# Designing a minibinder for a Phd_YefM antitoxin

The target was the antitoxin Phd_YefM of a type II toxin-antitoxin system from Arenicella.

Target sequence: MHTMERIDYLTAQEYLARTMRRVCETEQAITIDGAGKDQVVMLPVAQYELIRQCLVNSSLSDADSNVAKDSAKLVE

Starting binder sequence: MSQIEFLIELANKLKNEGLSPSEAERRIKRGEQIFEELMSKQDEKEISKFEIEIIPIGKHFVFVVRRKN

The two are predicted to dock like this:
């Protein structure tokens, strides 16, 4: 099980460019713990696009289910 | 938060409609303020090598990062 790396807000502020580079190079998300109310997750675009593709494929699976429903009608 | 739990939360946000337009604008501006604060000690030339997209999700923000080159 992978757990997300966590860094605090001040560390992220001091090393933001390095942190962004590391996220892109490792393709692993990190969490920035804020001192305030908000929490930030830095996510590599490759991982974000995979999530979006999963949502699109779910919609396409619904269309494929319509074809499967036609096959199921043969069983009367 | 585990990576699996985060991915599930993100997928739910993307599958379900987002905030109202006015609420979304307010949240995005807050996310931009946070990023501006984070970059305040950084060399802008180093930060400009990356692009980010700010996506508000519940109580969190997601900064989607890509290297420009």
């Amino acid at each position: 099980m992978h757990t997300m790396e966590r860094i605090d807000y001040l560390t992220a502020q001091e090393y933001l460019a390095r942190t962004m580079r590391r996220v892109c190079e490792t393709e692993q998300a990190i969490t920035i713990d804020g001192a305030g109310k908000d929490q930030v997750v830095m996510l590599p675009v490759a991982q974000y696009e995979l999530i979006r593709q999963c949502l699109v494929n779910s919609s396409l699976s619904d269309a494929d289910s319509n074809v499967a429903k036609d096959s199921a009608k043969l069983v009367e | 938060m585990s990576q699996i739990e985060f991915l599930i939360e993100l997928a739910n946000k993307l599958k379900n409609e987002g905030l109202s337009p006015s609420e979304a604008e307010r949240r995005i501006k807050r996310g931009e303020q946070i990023f501006e604060e984070l970059m305040s000690k950084q060399d802008e030339k180093e930060i400009s090598k990356f692009e980010i997209e700010i996506i508000p999700i519940g109580k969190h923000f997601v900064f989607v990062v890509r290297r420009k080159n």

All structures and outcomes here were computed, not measured in an assay.

## The binder's first helix and its strands

In the first step, the binder's Leu10→Gly/Phe50→Asp/Ile55→Lys variant showed poorer predicted recognition of the target than the starting design, which remained the reference. Leu10 had packed against target Ile51, and Phe50 against target Met20, Arg21 and Cys24. Neither replacement held a steady contact, although Lys55 still lay against target Tyr48. The binder shifted, and its Phe35 and Leu38 left target Leu16. Glycine has no side chain and aspartate is short and charged, so lost hydrophobic packing was the likely cause.

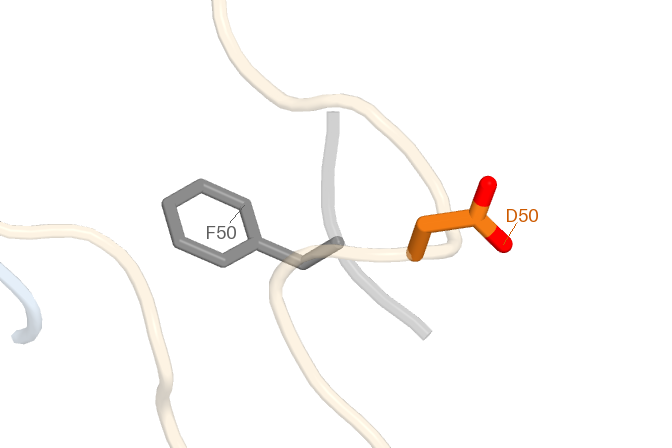
Phe50→Asp with the old binder laid onto the new pose, old side chain gray and new orange; target residues, blue in the close-ups, are too distant to be drawn here. In every panel, a dashed line is a polar contact in that particular model; only those that persist from model to model count as bonds in the text.

Step 2 scored Ala11→Val/Phe61→Leu, and the computed verdict was a gain. Ala11 had only grazed target Ile51 and Leu55, whereas the larger valine packed against target Ile51 and Cys54. Leu61 kept the phenylalanine's contact with target Asp38 and its backbone hydrogen bonds to target Gln39 and Val41. The binder's N-terminus also formed backbone bonds with target His2 and Met4. Better filling at position 11 was a plausible explanation, though neither mutation was tested alone. This variant became the reference.

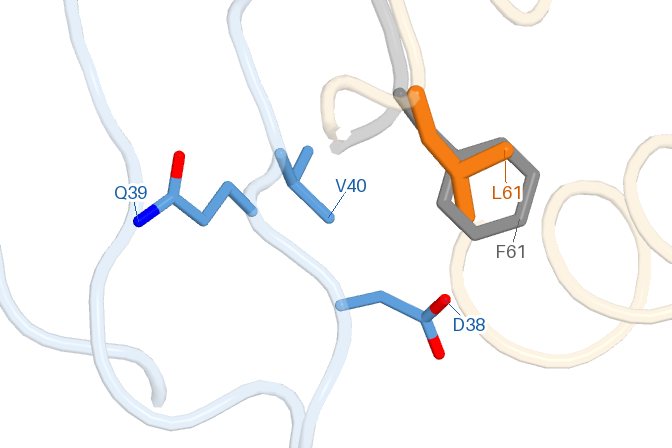
Phe61→Leu beside target Asp38, Gln39 and Val40.

With Leu14→Asp/Glu37→Tyr/Arg66→Glu, the complex was predicted to form less readily, and the reference stood. Asp14 gave up the leucine's contact with target Leu55, and the binder's neighboring Leu10 and Lys15 lost their packing too. Tyr37 exchanged a hydrogen bond to target Tyr9 for packing against target Tyr9 and Gln13, while Glu66 stayed against target Val45. A carboxylate facing a nonpolar patch may have loosened the first helix.

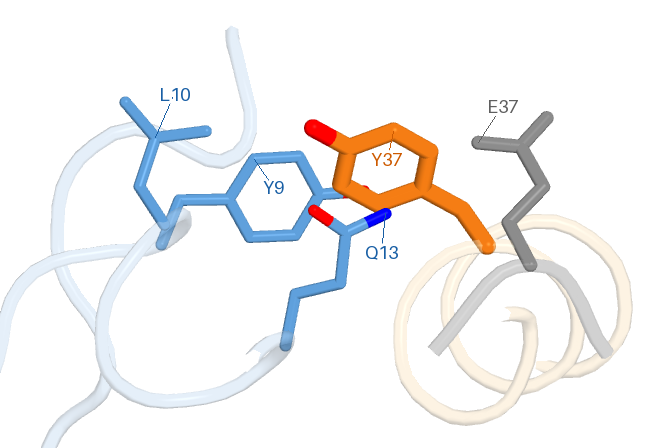
Glu37→Tyr beside target Tyr9, Leu10 and Gln13.

## The second helix and its surroundings

Relative to the reference, Met1→Ile/Ile34→Tyr weakened the modeled association and was dropped. Ile1 lost the backbone hydrogen bond to target Met4. Tyr34 kept the isoleucine's contacts with target Ala35 and Val40 and also reached target Tyr9, and the binder's Met39 met target Leu16. The added packing evidently brought no net benefit, but the cost could have come from either mutation.

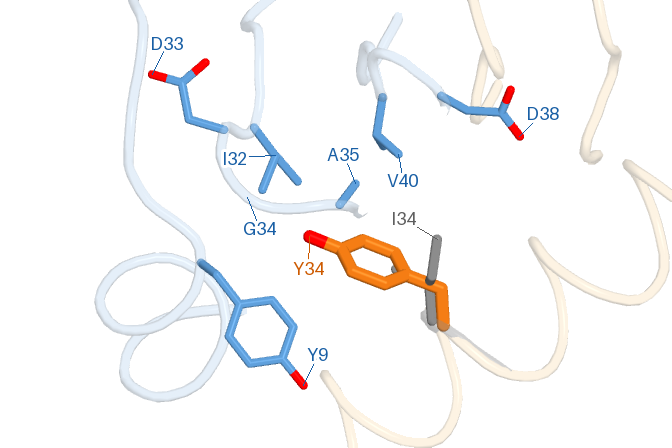
Ile34→Tyr among target Tyr9, Ile32, Ala35, Asp38 and Val40.

Modeling suggested that, upon Ile28→Val/Glu37→Asn/Lys59→Ala, the binder roughly retained its affinity, so the reference was kept. Position 28 had no steady target contact with either side chain. Asn37 lost the hydrogen bond to target Tyr9 but kept its backbone bond to target Gln13. Ala59 formed a backbone bond with target Gln39, which the lysine had only brushed. Either these changes offset each other or neither mattered much.

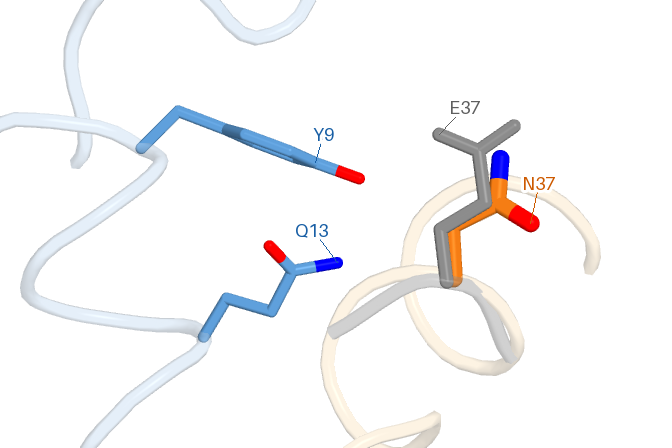
Glu37→Asn beside target Tyr9 and Gln13.

By prediction, Arg27→Phe/Glu37→Leu/Leu38→Ala left the binder holding the target far less tightly, and it was discarded. The complex could not be placed reliably, so only the old contacts offered clues. Arg27 had scarcely reached target Asp38, and the Glu37 side chain had just proved replaceable. Leu38, however, had nestled among target Tyr9, Ala12, Gln13 and Leu16, a space that alanine would be too small to fill.

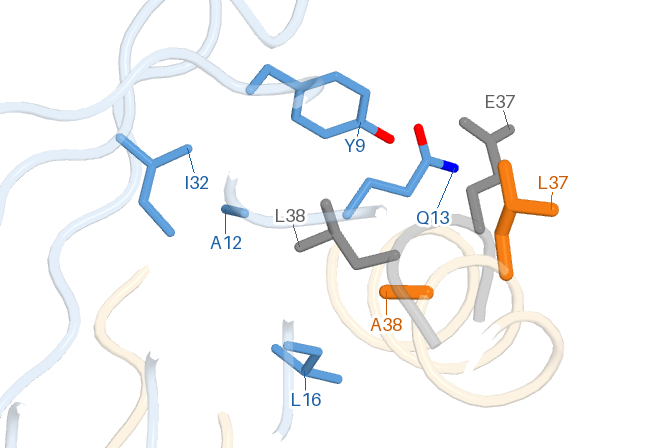
Leu38→Ala and Glu37→Leu near target Tyr9, Ala12, Gln13, Leu16 and Ile32.

In the Leu10→Lys/Arg30→Ile/Glu46→Tyr variant, predicted recognition was poorer than in the reference, which stayed in place. Lys10 no longer packed against target Ile51. Ile30 could not reproduce the arginine's salt bridge with target Asp38 or its hydrogen bond to the backbone of target Ala35, and Tyr46 gave up a salt bridge with target Arg21. The N-terminal backbone bonds disappeared as well. Each mutation removed an interaction, so none could be singled out.

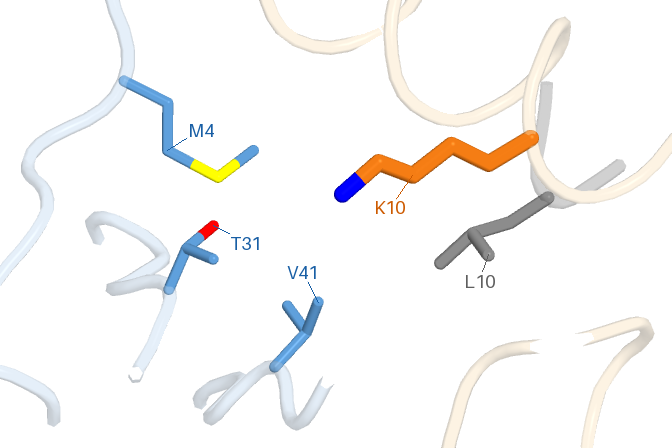
Leu10→Lys near target Met4, Thr31 and Val41, with the old binder laid onto the new pose.

## Around target Leu16 and Met20

Step 8 scored Leu7→Val/Leu38→Ile/Gln42→Leu. The computed verdict was a large loss, and the mutations were set aside. No dependable arrangement of the complex emerged. Leu7 had packed against target Gln47 and Ile51, and Gln42 had hydrogen-bonded to the target backbone at Gln13, Glu14, Leu16 and Ala17, which a leucine side chain cannot do. Isoleucine at 38 preserved size and hydrophobicity, but it branches nearer the backbone and may have fitted the leucine's pocket poorly.

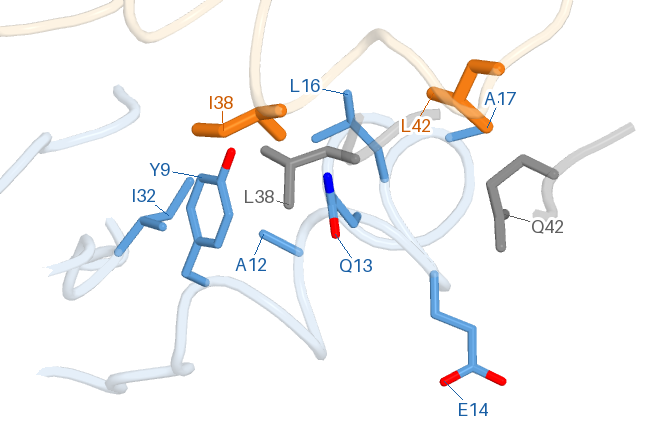
Leu38→Ile and Gln42→Leu near target Tyr9, Ala12, Gln13, Glu14, Leu16 and Ala17.

After Phe35→Ile/Val65→Trp, the complex was expected to form much less readily, and the reference was unchanged. Phe35 had covered target Leu16 and Met20, while Ile35 made no lasting contact. Trp65 kept the valine's backbone bonds and its packing against target Met20 and Met42, but touched target Leu16 in place of Cys24. The binder's Phe50 also lost target Arg21. Moving aromatic bulk from the helix to the strand apparently upset a closely fitted cluster.

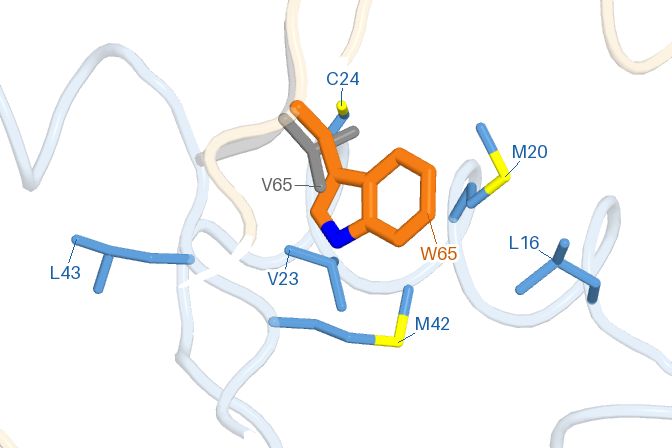
Val65→Trp among target Leu16, Met20, Val23, Cys24, Met42 and Leu43.

Compared with the reference, Leu38→Lys/Val64→Ile greatly weakened the predicted association and was not retained. Again the binder had no reliable placement. Val64 had packed against target Val45 and Tyr48, and isoleucine was a modest enlargement. Lysine, by contrast, would bring a charge into the largely nonpolar pocket beside target Ala12 and Leu16. Three replacements of Leu38 had now accompanied large losses, implicating this residue, although each came with other mutations.

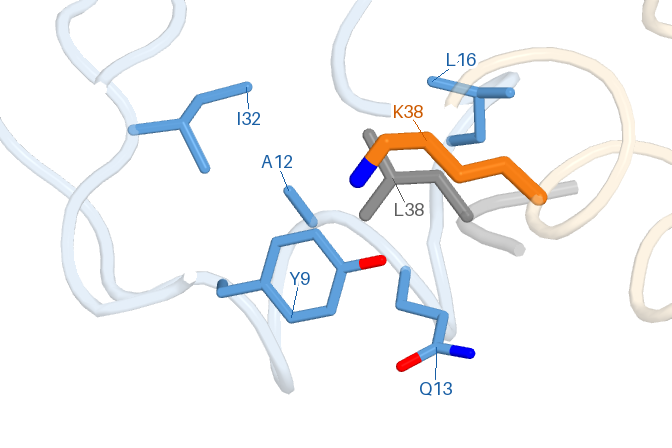
Leu38→Lys near target Tyr9, Ala12, Gln13, Leu16 and Ile32.

## The binder's loops

Modeling indicated that the binder kept about the same affinity upon Lys41→Leu/Lys59→Ala, leaving the reference as it was. Leu41 still packed against target Gln13 but could not form the lysine's salt bridge with target Glu14. Ala59 again bonded to the backbone of target Gln39, and the binder's His60 lost contact with target Val41. The salt bridge seemed to contribute little, as is common where water competes for charged groups.

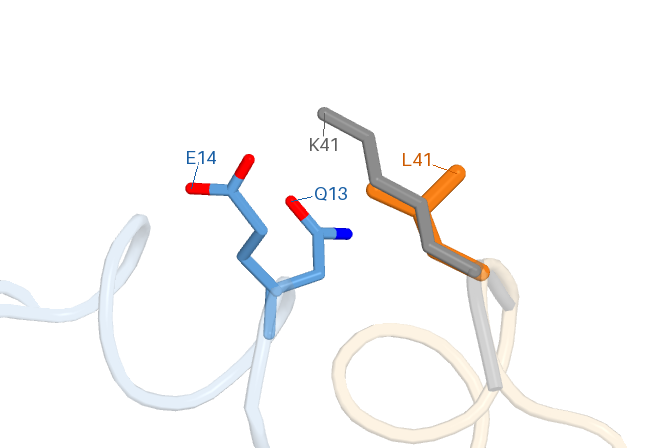
Lys41→Leu beside target Gln13 and Glu14.

According to the predictions, Met1→Gln/Gln42→Asn/Lys59→Gly left the binder holding the target more tightly, and this variant became the reference. Gln1 preserved the backbone bond to target Met4. The shorter amide of Asn42 still bonded to the target backbone at Gln13, Leu16 and Ala17, though no longer at Glu14. Gly59 gained a backbone bond to target Gln39, and the binder's Met39 packed against target Leu16. Both additions had appeared earlier without a gain, so the contacts did not fully explain the result. Asparagine and glycine adopt turn conformations readily and may have suited these loops.

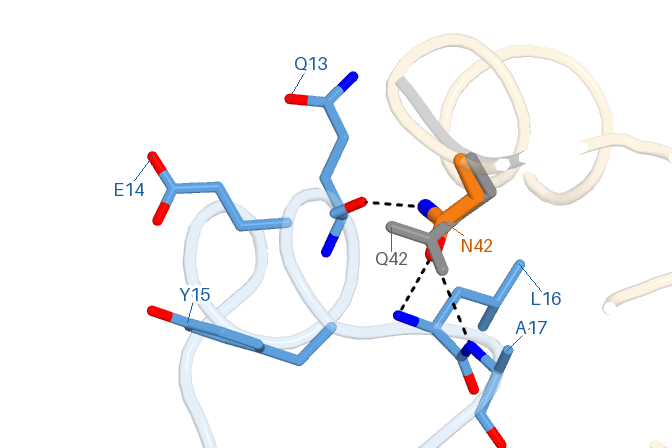
Gln42→Asn beside target Gln13, Glu14, Tyr15, Leu16 and Ala17.

## Along the rim and the strand pairing

In the Lys15→Arg/Val62→Leu variant, computed recognition fell below that of the new reference, and the mutations were dropped. Arg15 stayed against target Leu55 but lost the lysine's hydrogen bond to target Ser58. Leu62 kept its contact with target Leu43 and added target Tyr48. The missing bond was an incomplete explanation at best, and the larger side chains may simply have fitted less well.

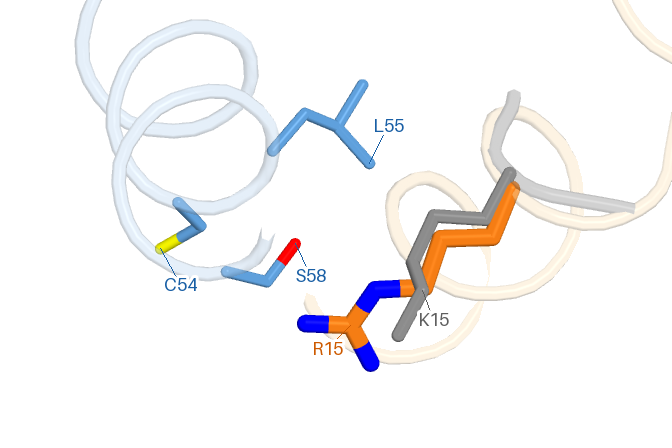
Lys15→Arg beside target Cys54, Leu55 and Ser58.

Step 14 scored Lys41→Arg/Phe50→Tyr. The computed verdict was about neutral, and the reference stood. Arg41 restored the salt bridge with target Glu14, which Lys41 had lacked since step 12. Tyr50 covered target Met20, Arg21 and Cys24 as phenylalanine had, suggesting that the ring mattered and a hydroxyl was tolerated. Polar contacts from the binder's Lys15, Arg27 and Gly59 lapsed with no evident net cost.

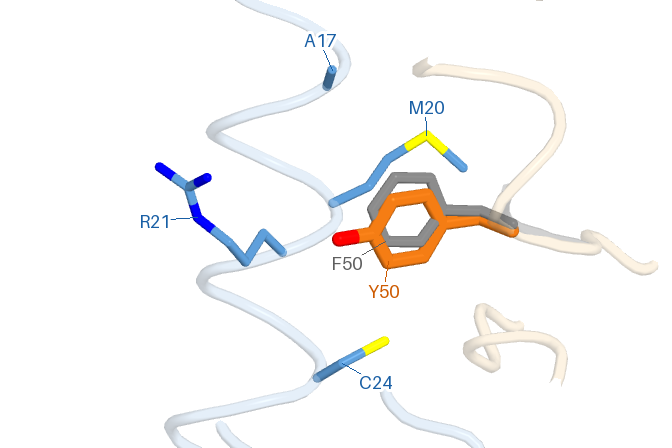
Phe50→Tyr beside target Ala17, Met20, Arg21 and Cys24.

With Lys41→Arg/His60→Phe, the complex was predicted to form about as readily, so the reference was retained. Arg41 again paired with target Glu14. Phe60 traded the histidine's hydrogen bond to target Gln39 for additional packing against target Val41. Elsewhere, salt bridges from the binder's Arg27 and Arg67, to target Asp38 and Glu25, disappeared. These exchanges appeared to be minor or to cancel out.

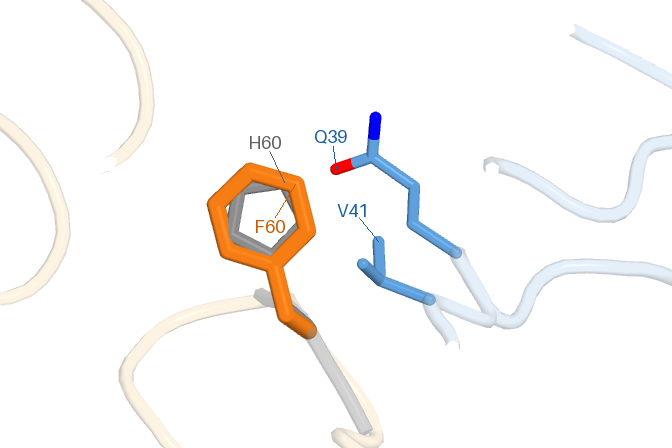
His60→Phe beside target Gln39 and Val41.

Relative to the reference, Lys41→Gln/Ile55→Phe made little difference to the modeled association and was not adopted. Gln41 packed against target Gln13 and Phe55 against target Tyr48, as their predecessors had, while the Gly59 backbone bond again lapsed. Position 41 had now accepted nonpolar, charged and neutral polar side chains, consistent with an undemanding site.

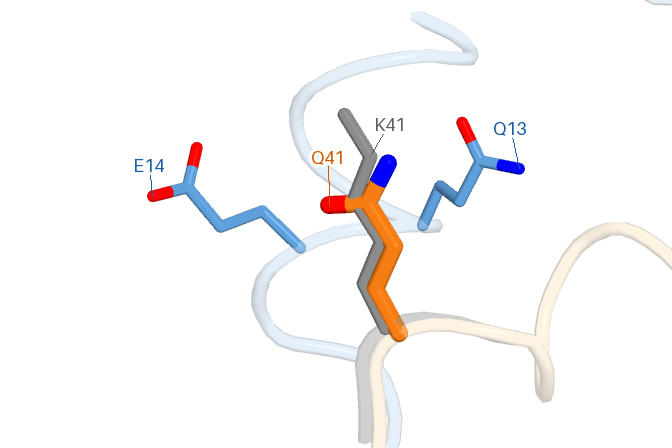
Lys41→Gln beside target Gln13 and Glu14.

## What the target wants from a binder

The best design was the step 12 reference, carrying Met1→Gln/Ala11→Val/Gln42→Asn/Lys59→Gly/Phe61→Leu. It was predicted to bind far better than the starting design, with a confidently modeled interface.

Final binder sequence: QSQIEFLIELVNKLKNEGLSPSEAERRIKRGEQIFEELMSKNDEKEISKFEIEIIPIGGHLVFVVRRKN

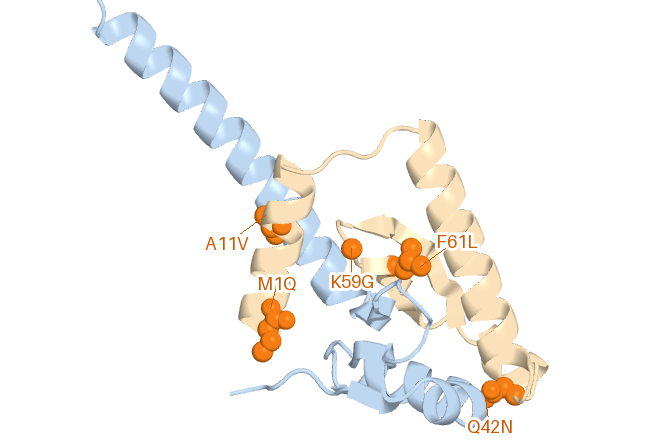
The whole final complex, with the target pale blue, the binder pale orange and the side chains that differ from the start as orange spheres.

The predictions favored well-fitted hydrophobic cover of the target surface around Leu16 and Met20: in the binder, leucine at 38, phenylalanine at 35, an aromatic ring at 50 and a compact valine at 65. Beside this cluster, they favored an amide at 42 that could hydrogen-bond to the target backbone. Binder residues 61, 63 and 65 paired with the target backbone from Gln39 to Val45, while aliphatic side chains at 7, 10, 11 and 14 covered target Ile51, Cys54 and Leu55.

Binder positions 41, 55, 59 and 60 allowed more variety, and a salt bridge to target Glu14 brought no clear benefit. Because mutations always came in groups, these individual preferences remained inferences. Overall, the predictions argued against placing charges on the nonpolar patches, shrinking or reshaping the central side chains, and adding bulk merely to gain contacts.